# Questions of fit: a minibinder for a Leptospira DUF4180 protein

The target, a DUF4180 domain-containing protein from Leptospira, or possibly one domain of it: MIFEELDSEKGPISFLKEDDYIIQDKDSFFDLIYSASSDTIAVHSSHFPEHFFDLKTGFAGEIFQKITNYQKRFIVLGDYSNIPSKSFKDLIYETNKNGKVIFVETLAEAIRLLK

The starting design, an 86-residue minibinder: MPGVEATLKELMDAAEKLEALIDPKNEPAMELVQRLKNRIDEFHAKYLKSEAEGSDDVNEKTFKQFVQMAENILKDLTKLIIEAAQ

Structure prediction before any mutation:
Amino acid sequence: MIFEELDSEKGPISFLKEDDYIIQDKDSFFDLIYSASSDTIAVHSSHFPEHFFDLKTGFAGEIFQKITNYQKRFIVLGDYSNIPSKSFKDLIYETNKNGKVIFVETLAEAIRLLK
Amino acid sequence: MPGVEATLKELMDAAEKLEALIDPKNEPAMELVQRLKNRIDEFHAKYLKSEAEGSDDVNEKTFKQFVQMAENILKDLTKLIIEAAQ
């Protein structure tokens, strides 16, 4: 698995550069976070399947629980201007405020939000 | 590839030593050690199959990536154990 290792004022970040990796389930998420050298992992939203963004599936909730359990921080870079789900928009607002799981368009903005 | 099975044994021994230190109520640490042990067994099985078939499914690149992942897990497992003791 290929990462770009970055330094930031909020600590090191492992940015996933393997364009065709898909986080389909808990096992692929586990393999991702433990293939990274840093406790802060960044991916593009395209690495998640559509069912991640449907909160009724419970998949996002499982991912958030794992991030908390293993004391990680996680960044999902994408275009969130056209998200139709109000519940997902509300979730993004709360998780961005918490600063451990961040959904934004740019890495620079994600770094500003990291806690 | 020389040294694969010796390395996997060292990783499994380390996992088992840390497992003995985990409070069973420490669910994140228990899950993490079990996932590590399962991944070591799975990689070993893939290695044996690759050797028997003469395939390149397990090669120097995939082995190095697996070892790095296993070592990352061991570091976090140690951290979870130490933090639970405080």

The target site is mostly helical. One stretch carries aromatic F30 and Y34 beside charged K26, D27 and D31, and another carries K66, N69 and Y70. Loops contribute M1, A36, D39, Q71 and K72. The binder meets this surface with its second and third helices.

All structures and binding outcomes here are computed predictions, and none has been measured. Each round mutates the running best, which is replaced only when a variant improves on it.

## Round 1: I to H at position 73

Binder I73, in helix 3, rests against target F30 and Y34. With histidine here, does the binder bind more or less avidly?

Result: Less avidly, the prediction suggests. H73 keeps target Y34 but loses F30, as does binder L32, and other contacts shift. A polar ring probably suits this aromatic patch poorly.

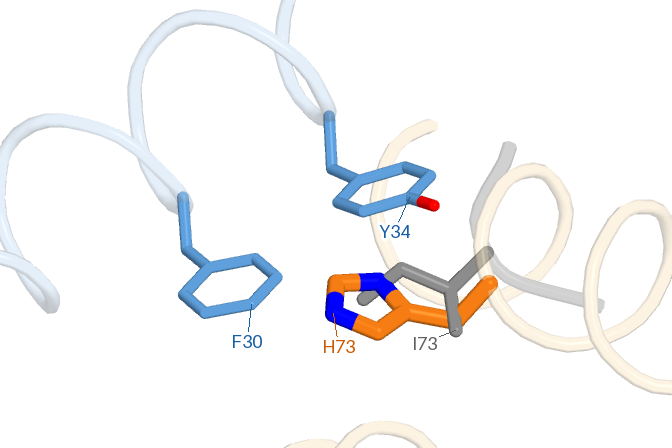
I to H at position 73 beside target F30 and Y34, with the old side chain gray, the new one orange and target residues blue. The close-ups each come from a single predicted structure, whose polar contacts are dashed; only those that persist from model to model count as bonds in the text.

## Round 2: D to K at position 76

In helix 3, binder D76 lies against target Y34, hydrogen-bonds to it and forms a salt bridge with K72, though acidic D39 is close. How does lysine alter the interaction?

Result: The predicted interaction is greatly diminished, with no reliable bound arrangement. Facing target K72 with another positive charge likely costs more than any attraction to D39 repays.

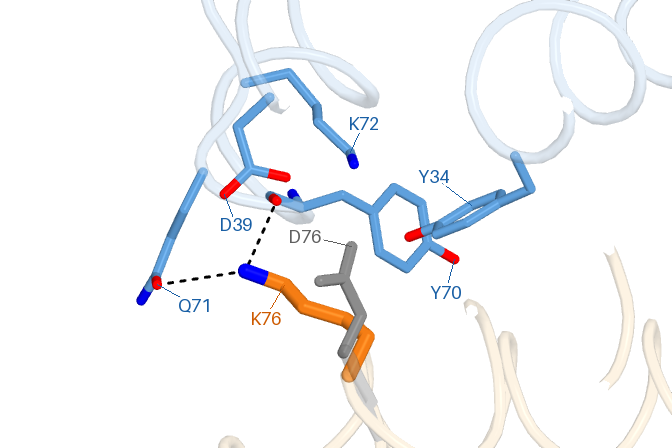
D to K at position 76, with target Y34, D39 and K72.

## Round 3: E to I at position 31

Binder E31, in helix 2, pairs with the charge of target K66 and hydrogen-bonds to Y70. Put plainly, does isoleucine help or harm binding?

Result: It harms predicted binding. I31 only grazes target Y70, and new contacts between binder P28 and Y70 do not compensate. Losing the carboxylate's polar bonds is the likely cost.

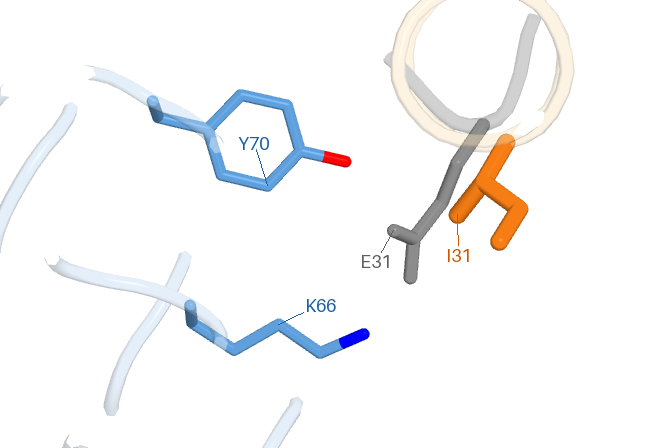
E to I at position 31, with target K66 and Y70.

## Round 4: R to F at position 39

From helix 2, binder R39 makes salt bridges to target D27 and D31. Does phenylalanine strengthen binding?

Result: No, predicted binding gets much weaker, and the binder cannot be placed with confidence. An uncharged ring presumably leaves these acidic groups without a partner they need.

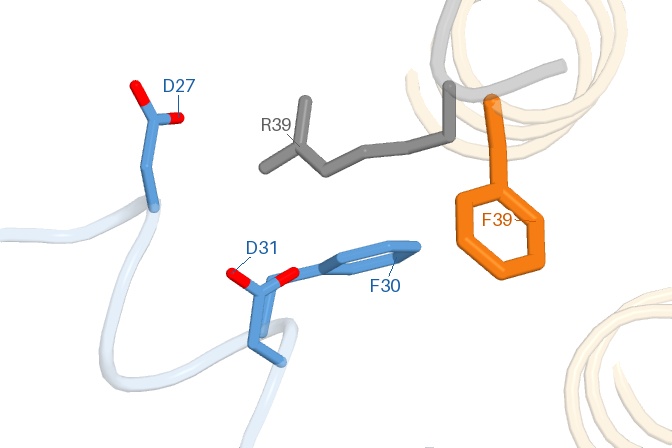
R to F at position 39, with target D27, F30 and D31.

## Round 5: E to T at position 83

Binder E83, late in helix 3, hydrogen-bonds to target Q71. Would you expect threonine to destabilise the complex?

Result: No, computed stability stays about the same. The shorter T83 only brushes target Q71, which suggests that this peripheral hydrogen bond contributes little. The mutation is not kept.

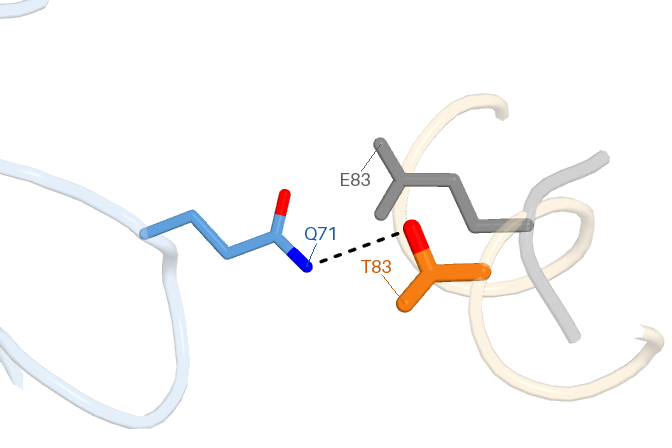
E to T at position 83, with target Q71.

## Round 6: E to D at position 31

Binder E31 bonds with target K66 and Y70. After shortening it to aspartate, does the binder bind more or less avidly?

Result: Apparently neither, as predicted binding looks unchanged. The aspartate keeps both the salt bridge and the hydrogen bond, so the acidic group seems to matter more than its reach. Glutamate stays.

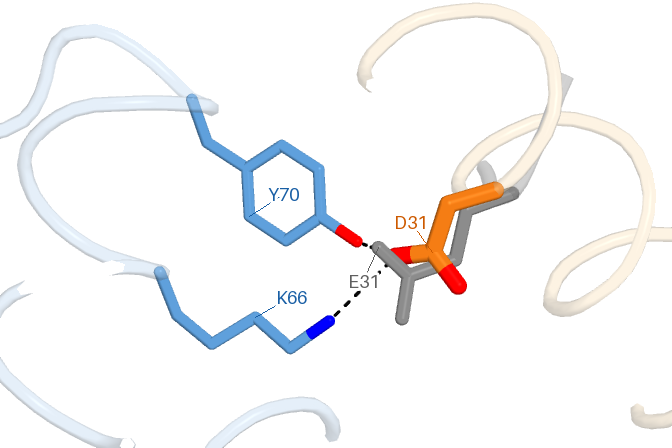
E to D at position 31, with target K66 and Y70.

## Round 7: L to E at position 32

Binder L32, in helix 2, nestles among target F30, Y34 and Y70. What does glutamate do to the interaction?

Result: The modelled interaction is sharply diminished, and no dependable complex emerges. Burying a charge among aromatic rings would strip it of water without supplying an opposite charge, which probably explains the loss.

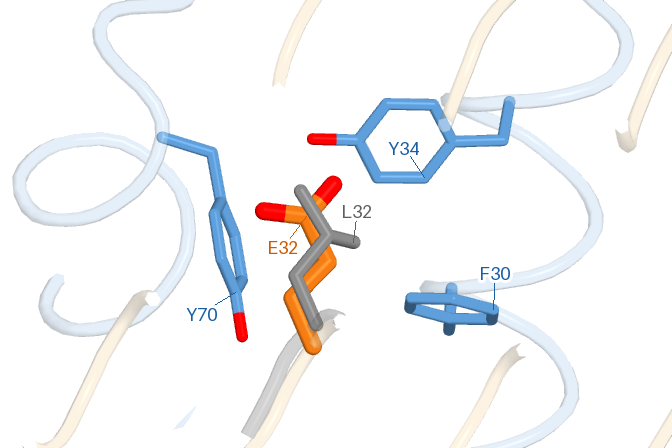
L to E at position 32, laid onto the earlier design's pose, with target F30, Y34 and Y70.

## Round 8: R to L at position 39

Binder R39 pairs with target D27 and D31. Does leucine in its place help or harm binding?

Result: It harms predicted binding badly, leaving the binder's placement uncertain. Leucine fares like phenylalanine, pointing to the lost positive charge more than to any particular shape.

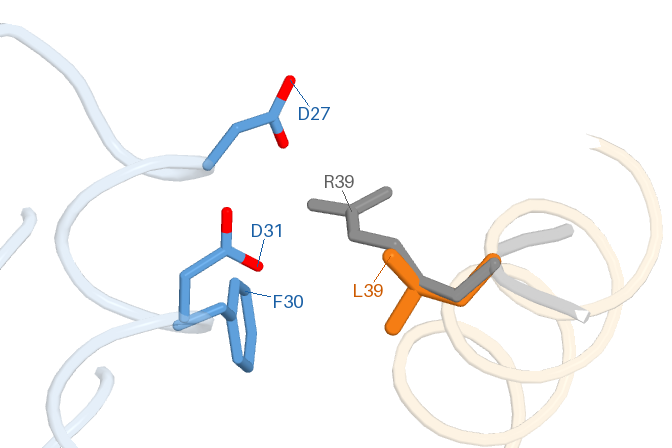
R to L at position 39, with target D27, F30 and D31.

## Round 9: A to M at position 29 and K to N at position 79

Binder A29, in helix 2, has no lasting contact with the target, while K79, in helix 3, forms a salt bridge with target D39. Do these mutations together strengthen binding?

Result: Yes, they strengthen predicted binding, and both enter the running best. Neither new side chain touches the target consistently, though binder P28 gains a backbone hydrogen bond to target Y70. The contacts do not clearly explain the gain, and neither mutation can be credited alone.

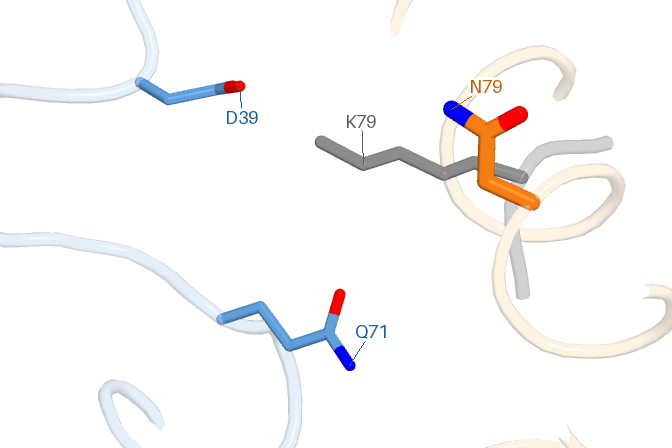
K to N at position 79, with target D39 and Q71.

## Round 10: D to Y at position 76

Binder D76 still bonds with target Y34 and K72, close to D39. Would you expect tyrosine to destabilise the complex?

Result: Yes, the complex is predicted to be severely destabilised, with no trustworthy binding position. Like lysine, tyrosine is larger and lacks the negative charge, so a compact acid seems to fit best.

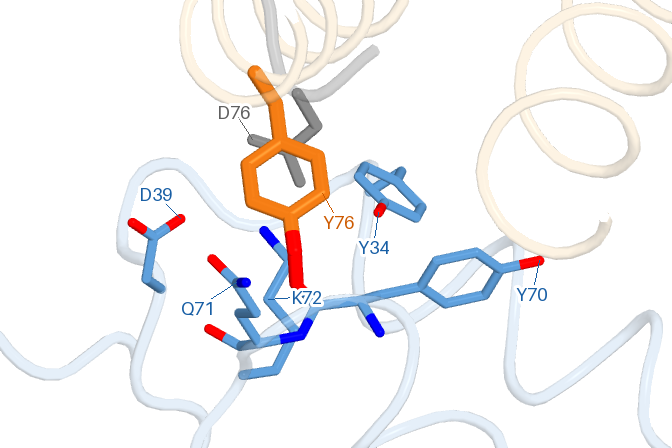
D to Y at position 76, with target Y34, D39 and K72.

## Round 11: Q to K at position 65 and L to D at position 80

In the binder's helix 3, Q65 skims target M1 and L80 leans on target Q71. After both mutations, does the binder bind more or less avidly?

Result: Far less avidly, by prediction, and the bound geometry is unresolved. Aspartate may spoil nonpolar packing at position 80, but its effect cannot be separated from the lysine's.

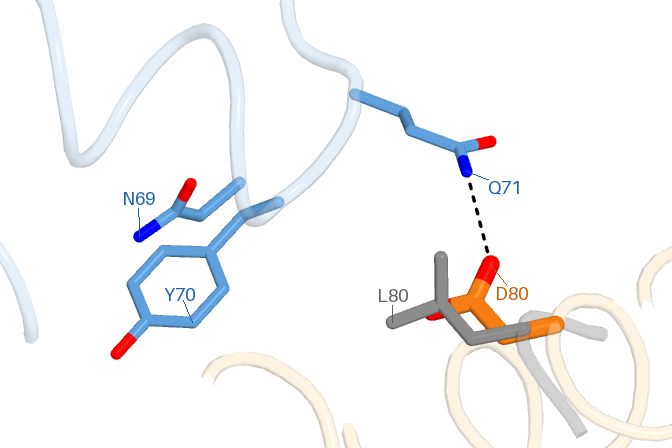
L to D at position 80, with target N69, Y70 and Q71.

## Round 12: P to L at position 28

Binder P28, early in helix 2, sits against target N69 and Y70 and makes a backbone hydrogen bond to Y70. How does leucine change the interaction?

Result: The computed interaction is diminished. L28 touches the same target residues, but the hydrogen bond disappears. Proline's rigid ring may hold the backbone in a favourable position.

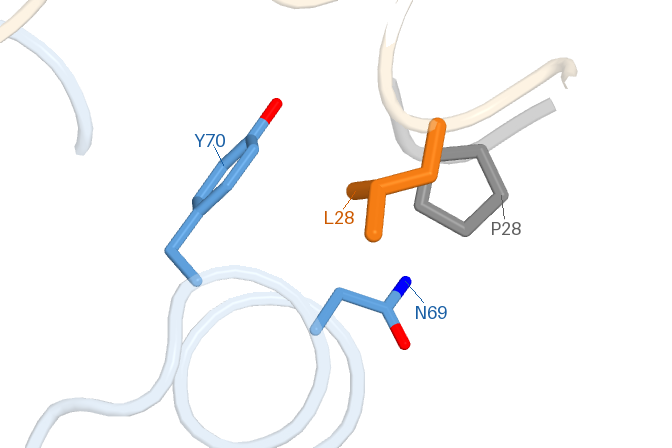
P to L at position 28, with target N69 and Y70.

## Round 13: Q to F at position 65

Binder Q65 makes only glancing contact with target M1. Does phenylalanine help or harm?

Result: It harms predicted binding. F65 finds no consistent partner on the target, and the loss of so faint a contact does not explain the decline.

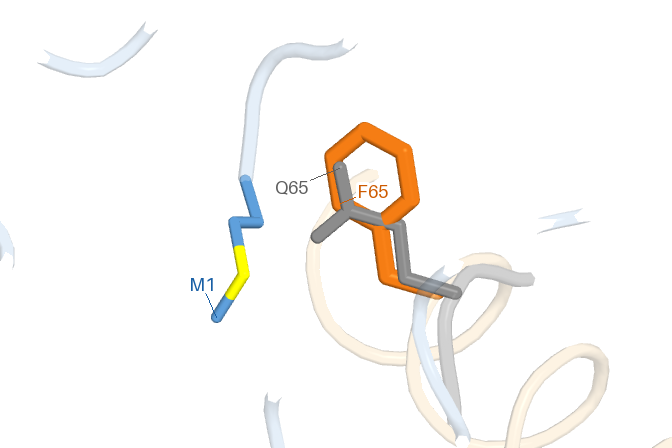
Q to F at position 65, with target M1.

## Round 14: R to W at position 35

Binder R35, in helix 2, forms a salt bridge with target D27 and lies on F30, but sits near the target's positive K26. Does tryptophan strengthen binding?

Result: Yes, predicted binding is far stronger, and W35 joins the running best. It hydrogen-bonds to target D27 and presses against D27, F30 and D31. The broad indole ring probably adds packing while retaining a hydrogen-bond donor and removing repulsion from K26.

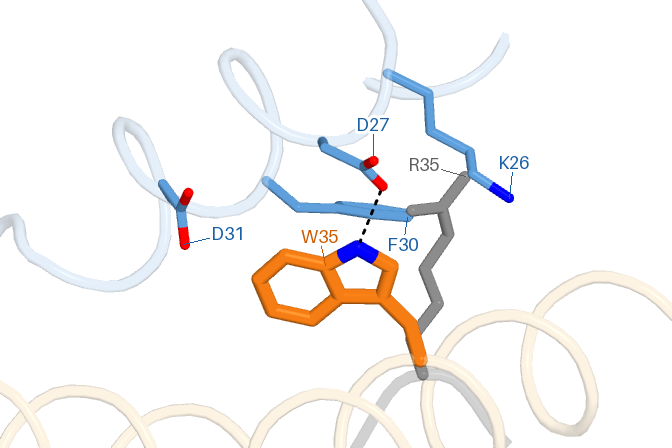
R to W at position 35, with target K26, D27, F30 and D31.

## Round 15: N to Y at position 72 and L to Y at position 80

In helix 3, binder N72 hydrogen-bonds to the backbone of target Y34 and A36, while L80 now just brushes target N69, Y70 and Q71. Would you expect tyrosines at both positions to destabilise the complex?

Result: No, predicted stability is about the same, and neither is kept. Binder Y72 lies on target Y34 and hydrogen-bonds to D39, K72 and the S38 backbone. Binder Y80 meets target Y70 and Q71, bonding to the Y70 backbone. These gains may merely offset what is given up.

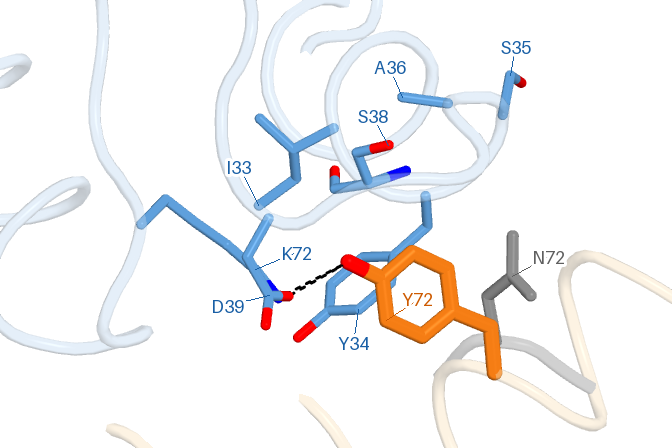
N to Y at position 72, with target Y34, A36, S38, D39 and K72.

## Round 16: I to A at position 73

In the running best, binder I73 rests on target Y34. With alanine here, does the binder bind more or less avidly?

Result: More avidly, according to the prediction, so A73 is carried forward. It still touches target Y34. Binder W35 now reaches Y34 too and moves its hydrogen bond from target D27 to D31. Binder M69 gains contact with target S35, while binder E31 loses its bond to Y70. Unlike histidine, a small nonpolar side chain may let its neighbours settle closer.

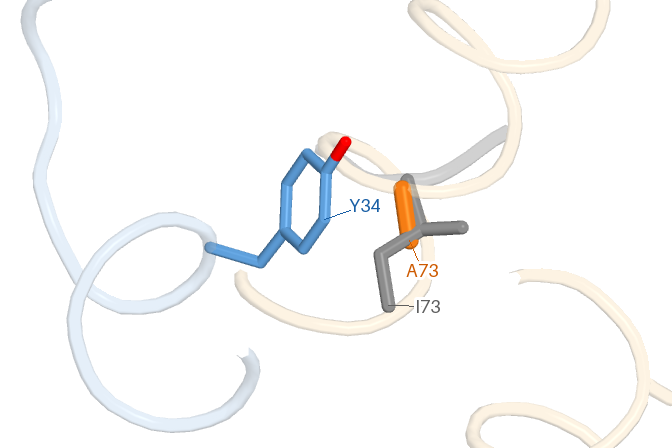
I to A at position 73, with target Y34.

## Round 17: R to E at position 39

Binder R39 now forms its salt bridge with target D31. How does glutamate alter the interaction?

Result: The predicted interaction is greatly diminished, with no convincing docked structure. The reversed charge likely repels the target's acidic patch.

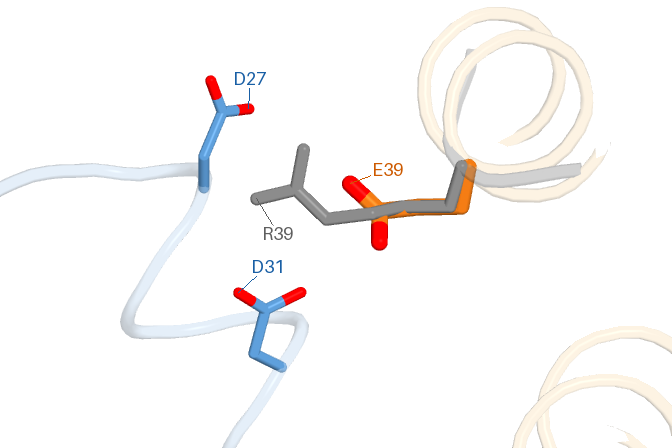
R to E at position 39, laid onto the earlier design's pose, with target D27 and D31.

## Round 18: Q to I at position 65

Binder Q65 remains in faint contact with target M1. Does isoleucine help or harm binding?

Result: Neither, really, in the prediction. I65 touches target M1 just as lightly, probably too far out to add useful packing. Glutamine stays.

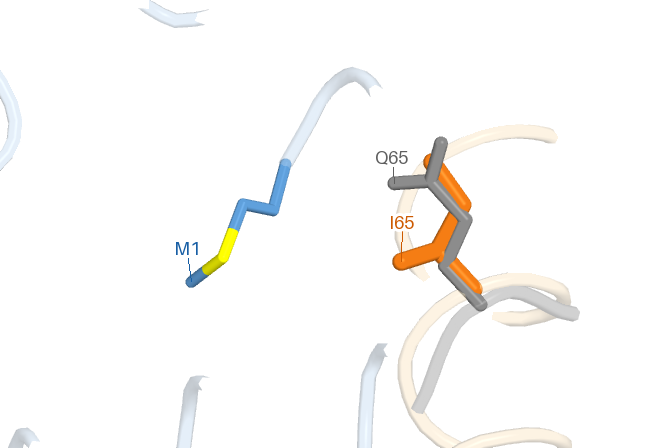
Q to I at position 65, with target M1.

## Which design comes out best?

The design from round 16 is predicted to bind far better than the start, with a confidently modelled interface. It carries A to M at position 29, R to W at position 35, I to A at position 73 and K to N at position 79.

Its sequence: MPGVEATLKELMDAAEKLEALIDPKNEPMMELVQWLKNRIDEFHAKYLKSEAEGSDDVNEKTFKQFVQMAENALKDLTNLIIEAAQ

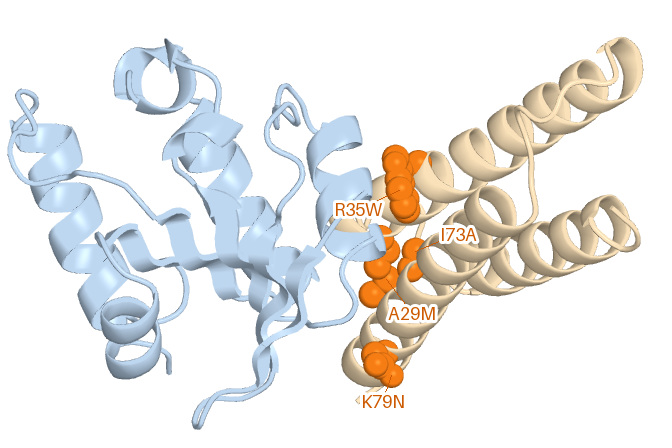
The final complex, with the target pale blue, the binder pale orange and side chains that differ from the start as orange spheres.

## What does this target want from a binder?

The predictions favour nonpolar cover for target F30, Y34 and Y70: leucine at binder position 32, broad tryptophan at 35 and, alongside that tryptophan, small alanine at 73. Binder M69 and N72 add contacts around Y34.

Around this patch, they favour matched charges: arginine at binder position 39 for target D31, aspartate at 76 for target K72 and a hydrogen bond to Y34, and either acidic residue at 31 for target K66. Proline is preferred to leucine at 28. Binder M29 and N79 are supported only as a pair, and the changes tried at 65 and 83 bring no gain.

The predictions argue most strongly against putting an acid at binder position 32, or removing or reversing the charges at 39 and 76. They also disfavour isoleucine at 31, histidine at 73, phenylalanine at 65, and lysine at 65 combined with aspartate at 80.